User: The target is a bacterial UBP-type domain-containing protein: MPNETCGHIEAITDVRHAATRECAECVKTGARWMHLRTCQSCGVTLCCDSSPNRHASKHARAADHPVIASAEPGERWLYCYPDDAYAEY
The starting binder is a nanobody: QVQLQESGGGLVQAGGSLRLSCAASGTTLGVIYDGWYRQAPGKQREWVAGIDRRGRTEYADFVKGRFTISRDNAKNTVFLQMNSLKPEDTAVYYCNRIYKSGGKLLEPWGKGTQVTVSS

Folding the sequences together gives this model.
Amino acid sequence: MPNETCGHIEAITDVRHAATRECAECVKTGARWMHLRTCQSCGVTLCCDSSPNRHASKHARAADHPVIASAEPGERWLYCYPDDAYAEY
Amino acid sequence: QVQLQESGGGLVQAGGSLRLSCAASGTTLGVIYDGWYRQAPGKQREWVAGIDRRGRTEYADFVKGRFTISRDNAKNTVFLQMNSLKPEDTAVYYCNRIYKSGGKLLEPWGKGTQVTVSS
Repeated sequence: MPNETCGHIEAITDVRHAATRECAECVKTGARWMHLRTCQSCGVTLCCDSSPNRHASKHARAADHPVIASAEPGERWLYCYPDDAYAEY
Repeated sequence: QVQLQESGGGLVQAGGSLRLSCAASGTTLGVIYDGWYRQAPGKQREWVAGIDRRGRTEYADFVKGRFTISRDNAKNTVFLQMNSLKPEDTAVYYCNRIYKSGGKLLEPWGKGTQVTVSS
């Protein structure tokens, strides 16, 4: 299935990428993460749902910031949590 | 729920080849990305290669030209062909799938397969 229609994803003109390769919340406690996701509303990079703390999805819900981009090398996709939509770029 | 199982690892001489398989069980719906990663003792897990839903492939610089990722959708299996292997390729190799289901991103990992390259 190609890219899915979503107004939140369509509004993104310039994908925000991670400034550093770390979860901004996990480093405060020395916790570990598996994958990183960068919030497209505020630019923070946080850990994925396969990580113990799942900071990225919690942040998206708490801050009403709907879209993340993968911050992993070689991954060029966006995901919108409320619309359950993804797009490749 | 998708489960992943790697196979095809083993001991091989430098310069040799191995083909890793990542067999996925469960749904093929919502798949966004498949990737191969590796982890050597005492090191961080590192990305090796990936293939997106459209079939675009990308590779880490340290394997470019030597490794090829591919996917057989009929078998729900992702492959990593590893040629010209070097001792520094020795690691446990993991596959990972990113897919969406029920309004969540799901990111299962395989349990890994050991690759050992002797000089």
How does it sit?

Advisor: The structures and binding effects here are all predictions from modelled interfaces, not measurements. Numbering runs sequentially along each chain, without an antibody scheme.

The binder's Ile32, Ile98 and Leu105 gather on the target's Trp77, with target Tyr79 and Tyr86 alongside. Binder Arg54 and Arg56 pair with target Glu88, and binder Lys100 with target Glu4 and Asp84. The nanobody's framework also reaches the target's Met34, His35, Pro73 and Gly74.

User: The first variant has three swaps: G30N, Y33N and E58Y. Gly30 has no steady contact, Tyr33 lies against the target's Gly74, Glu75 and Trp77, and Glu58 touches target Gly74 and pairs with Arg76. Do they make a weaker binder?

Advisor: No, a stronger one is predicted, and it becomes the baseline. Asn33 hydrogen-bonds to target Glu75, Tyr58 rests on Gly74, and Asn30 still has no steady partner. An amide suits an acidic neighbour, but no swap can be credited alone.

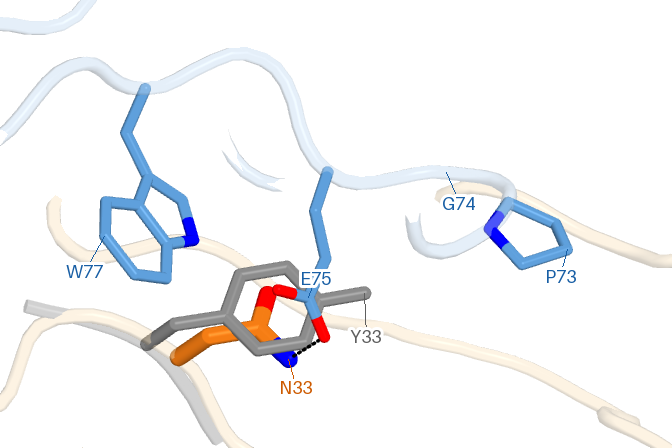
Y33N near target Gly74, Glu75 and Trp77, with the old side chain gray, the new one orange and target residues blue. Here and below, any dashes link polar atoms that lie close in one sampled model; the discussion ignores those that don't recur across predictions.

User: Next are I32T, K100T and L105H. Ile32 and Leu105 cover the target's aromatic patch, and Lys100 contacts its Glu4, Tyr79 and Asp84. Does this weaken or strengthen association?

Advisor: It greatly weakens it in the model, which finds no reliable binding arrangement. Removing two hydrophobic contacts and a salt bridge together is probably too much.

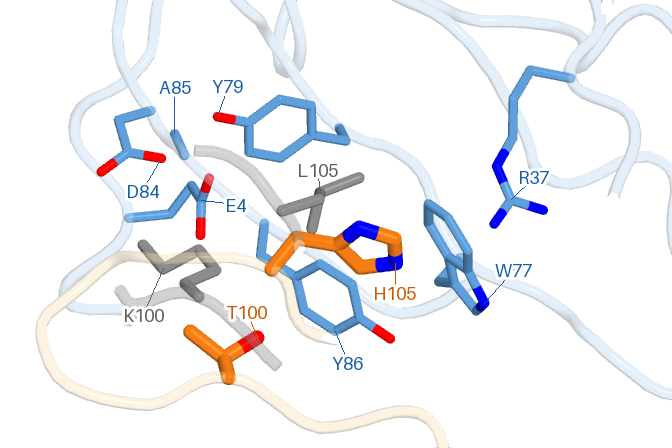
L105H and K100T near target Trp77, Tyr79 and Asp84.

User: After K100F alone, replacing the lysine that pairs with target Glu4 and bonds to Asp84's backbone, does the nanobody bind more or less avidly?

Advisor: Less avidly, the prediction suggests. Phe100 lies against target Tyr79 and Tyr86 but makes neither polar link. Aromatic contact apparently cannot replace a positive charge here.

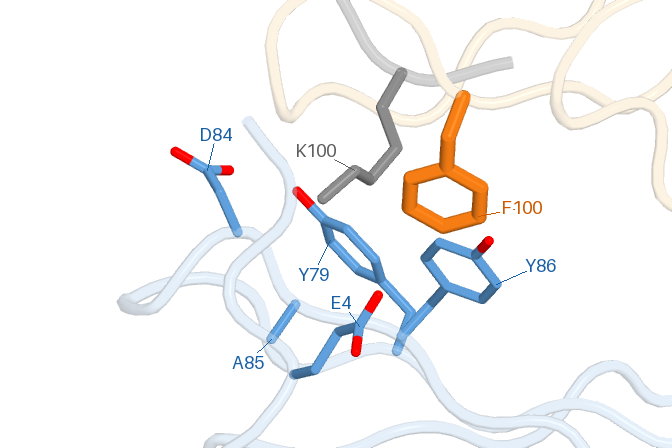
K100F among target Glu4, Tyr79, Asp84 and Tyr86.

User: Ile32 touches target Trp77 and Tyr86, and Asp52 sits near the like-charged target Glu88. Is binding impaired by I32V with D52N?

Advisor: Yes, predicted binding is impaired. Val32 keeps both aromatic partners, while Asn52 only grazes Glu88. Any relief of repulsion may be outweighed by valine filling less space, though the effects aren't separated.

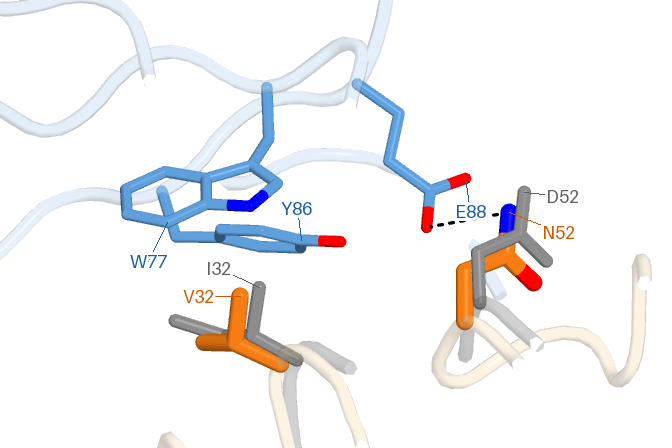
I32V and D52N beside target Trp77, Tyr86 and Glu88.

User: Tyr58 rests on target Gly74, and Gly103 brushes target Tyr79 and Asp84. Is binding lost with Y58Q and G103R?

Advisor: Yes, computed binding declines. Gln58 still meets Gly74, and Arg103 reaches the target's Asp84 and Pro82 backbone. Binder Trp47 loses its contact with Gly74, but the contacts offer no clear cause.

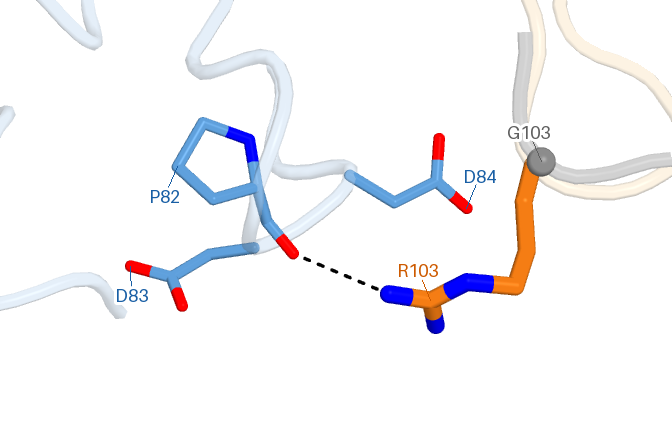
G103R beside target Pro82, Asp83 and Asp84.

User: Arg53 lies against target Met1 and Tyr86, bonding to the backbone of Met1 and Pro2. Does R53S make a weaker binder?

Advisor: No, the model gives a stronger one, our new baseline. Ser53 keeps Met1 and hydrogen-bonds to target Tyr86 and Glu88. A small residue probably fits more easily beside the target's N-terminus.

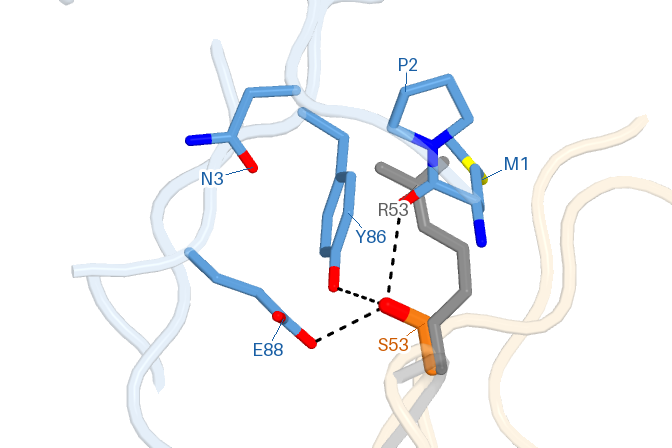
R53S among target Met1, Tyr86 and Glu88.

User: Now V31I and S53P. Val31 skims target Met1, and Ser53 has those hydrogen bonds. Does the pair weaken or strengthen association?

Advisor: It is predicted to strengthen it, so both are carried forward. Ile31 forms a backbone-to-backbone hydrogen bond with target Met1, and binder Lys100 gains a salt bridge to target Asp84. Pro53 makes only light contact, so serine's bonds seem dispensable. Proline may steady the loop, but either swap could be responsible.

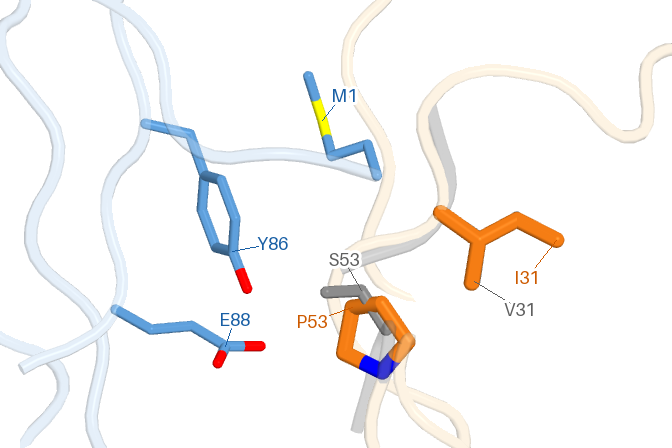
S53P and V31I near target Met1, Tyr86 and Glu88.

User: Pro53 lightly touches target Met1, Tyr86 and Glu88, and Gly103 skims target Tyr79 and Asp84. After P53W and G103D, is binding more or less avid?

Advisor: Far less avid by prediction, with no dependable docked structure. Tryptophan may crowd its site, and aspartate may repel target Asp84.

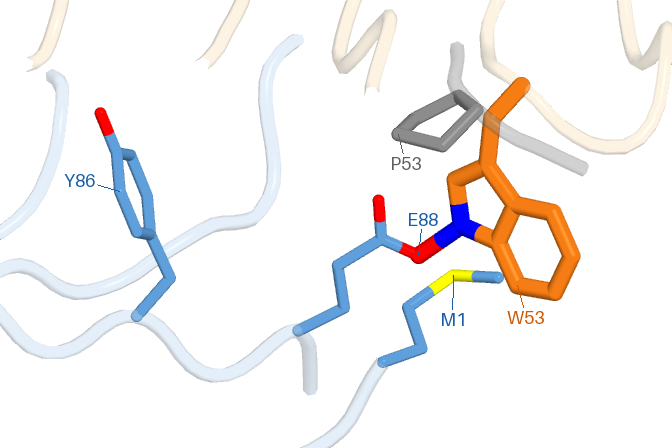
P53W near target Met1, Tyr86 and Glu88.

User: Ile32 now nestles among target Met1, Trp77 and Tyr86. Is binding impaired by I32F?

Advisor: Yes, severely in the model. Phe32 keeps both aromatics and adds target Tyr79, but loses Met1, as do binder residues 30, 31 and 100. The larger ring seems to displace the target's N-terminus.

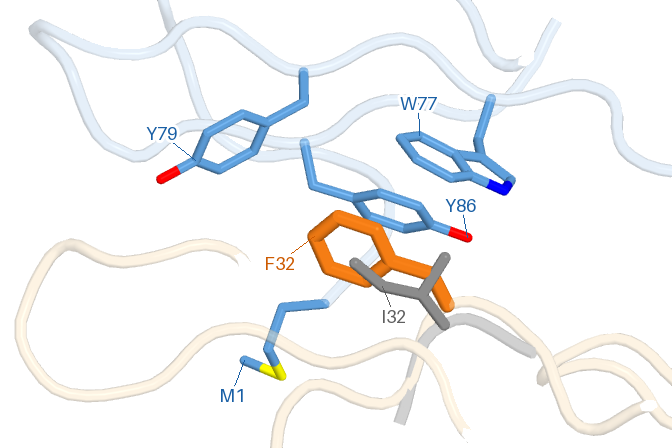
I32F among target Met1, Trp77, Tyr79 and Tyr86.

User: Arg54 pairs with target Glu88, Asn96 grazes target His35, and Ile98 sits against His35 and Trp77. Is binding lost with R54F, N96K and I98G?

Advisor: Yes, predicted binding falls sharply, and no convincing complex emerges. Deleting a salt bridge and a central hydrophobic side chain could each contribute, as could the added lysine.

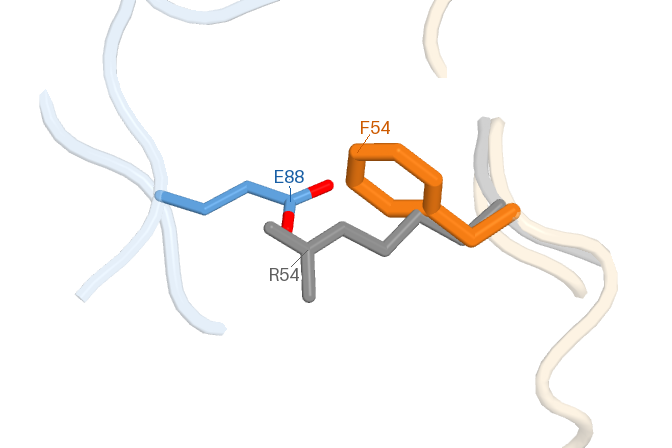
R54F near target Glu88, with the variant overlaid on the earlier design's pose.

User: Does I98L alone, at that spot between target His35 and Trp77, make a weaker binder?

Advisor: Yes, a much weaker one is predicted. Leu98 keeps Trp77 but loses His35. The two side chains are equal in size, so isoleucine's branching near the backbone probably matters.

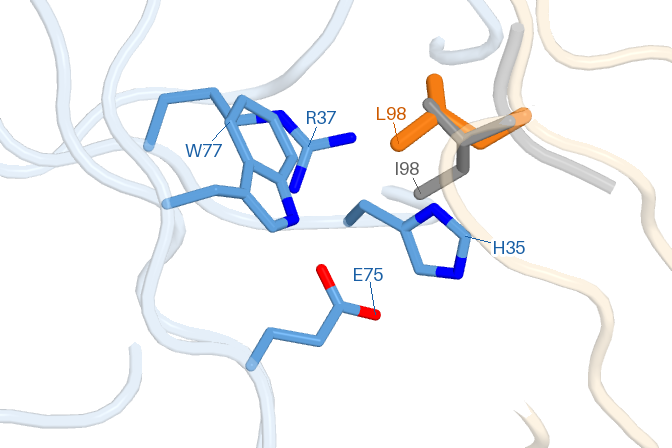
I98L near target His35 and Trp77.

User: Arg54 has its salt bridge to target Glu88, and Leu105 spans target Trp77 and Tyr79. Do R54H and L105I weaken or strengthen association?

Advisor: Neither; computed binding is about the same, and the baseline stays. His54 hydrogen-bonds to Glu88, and Ile105 keeps only Tyr79. Both positions may tolerate related chemistry, unless the effects cancel.

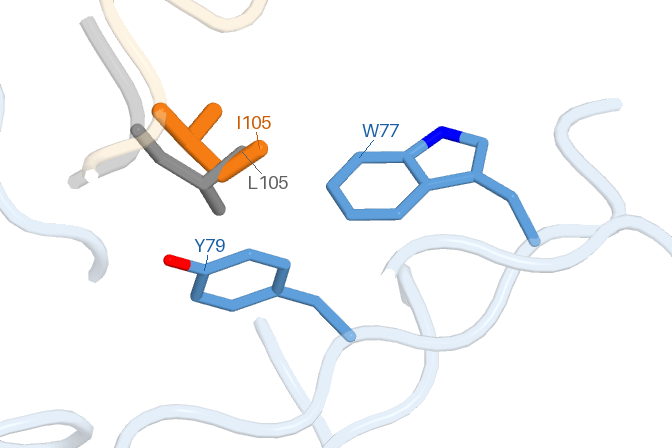
L105I beside target Trp77 and Tyr79.

User: Asn30 now touches target Met1, and Asn96 just reaches target His35. After N30I and N96Y, does the nanobody bind more or less avidly?

Advisor: Much less avidly, the model suggests. Ile30 keeps Met1, and Tyr96 meets His35 and bonds to target Glu75. However, binder Asn33 loses its bond to Glu75, and Ile31 and Ile32 lose Met1. The new contacts may come at the expense of better ones.

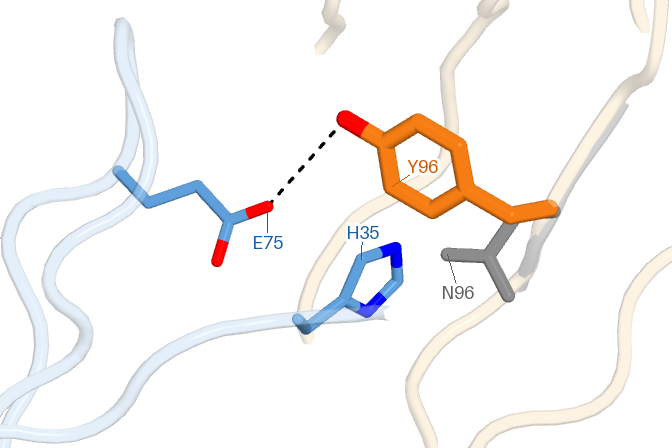
N96Y beside target His35 and Glu75.

User: Pro53 makes only light contacts, Lys100 touches target Met1 and Tyr79 and pairs with Glu4 and Asp84, and Leu106 has no steady partner. Is binding impaired by P53S, K100F and L106Y?

Advisor: Yes, greatly, as predicted. Ser53 bonds to target Glu88, Phe100 lies on target Asp84 and Tyr86, and Tyr106 finds no lasting contact. Both of lysine's salt bridges go, as does CDR1's hold on Met1. K100F is a likely contributor, since it also hurt alone.

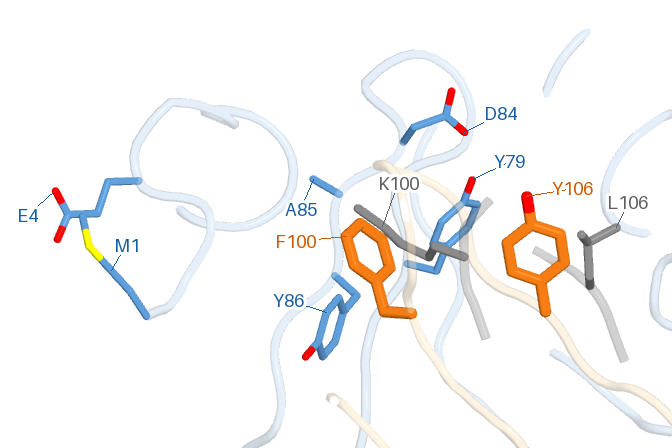
K100F and L106Y, shown with target Met1, Glu4, Asp84 and Tyr86.

User: Asn33 hydrogen-bonds to target Glu75, and Tyr58 rests on target Gly74. Is binding lost with N33I and Y58W?

Advisor: Yes, modelled binding declines. Ile33 touches Glu75 but cannot bond to it through its side chain, and Trp58 hardly reaches Gly74. Either change could explain the drop.

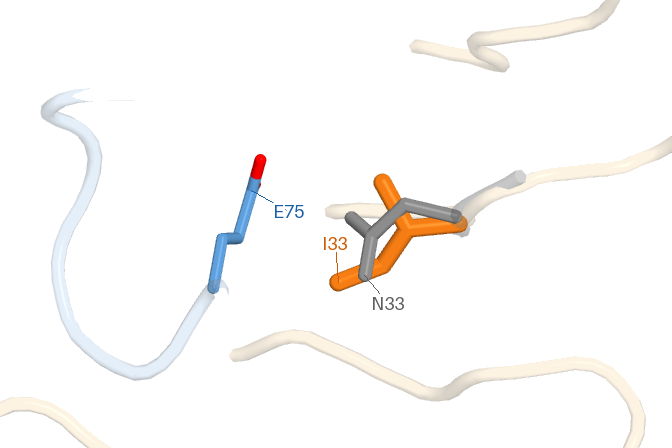
N33I beside target Glu75.

User: Asn30 touches target Met1, Pro53 skims it, and Lys104 brushes target Tyr79 and Asp84. Do N30W, P53L and K104F make a weaker binder?

Advisor: Yes, far weaker in the prediction. Trp30 moves to target Glu4 and Tyr86, Leu53 meets Tyr86 and Glu88, and Phe104 remains peripheral. Binder Ile31, Ile32 and Lys100 all lose Met1, suggesting that the added bulk crowds it out.

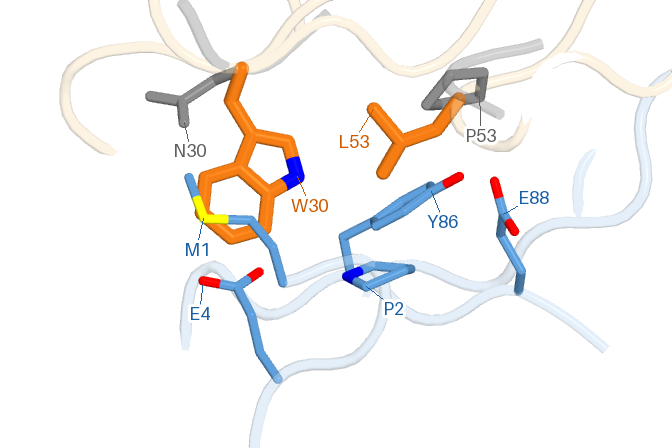
P53L and N30W near target Met1, Glu4, Tyr86 and Glu88.

User: Which design comes out best overall?

Advisor: The one carrying G30N, V31I, Y33N, R53P and E58Y. It has a confidently modelled interface and is predicted to bind far better than the start.
Its sequence is: QVQLQESGGGLVQAGGSLRLSCAASGTTLNIINDGWYRQAPGKQREWVAGIDPRGRTYYADFVKGRFTISRDNAKNTVFLQMNSLKPEDTAVYYCNRIYKSGGKLLEPWGKGTQVTVSS

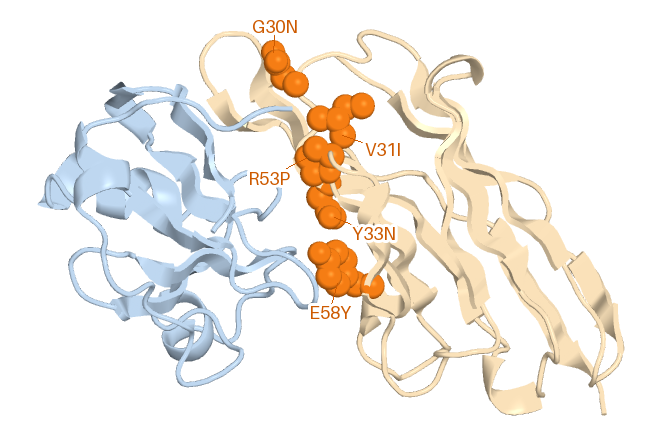
The final complex, with the target pale blue, the binder pale orange and the changed side chains as orange spheres.

User: What does this target want from a binder?

Advisor: The predictions favor closely fitted aliphatic side chains around the target's Trp77: isoleucine at binder positions 32 and 98, and leucine or perhaps isoleucine at 105. They favor lysine at binder 100 for target Glu4 and Asp84, and arginine or another hydrogen-bond donor at 54 for target Glu88.

They also favor a compact residue at binder 53, with CDR1 holding the target's Met1. Asparagine at 33 for target Glu75 and tyrosine at 58 over target Gly74 look suitable, though neither was changed alone.

They argue against bulk near target Met1, against trading polar partners for hydrophobic ones, and against assuming that leucine can stand in for isoleucine in the core.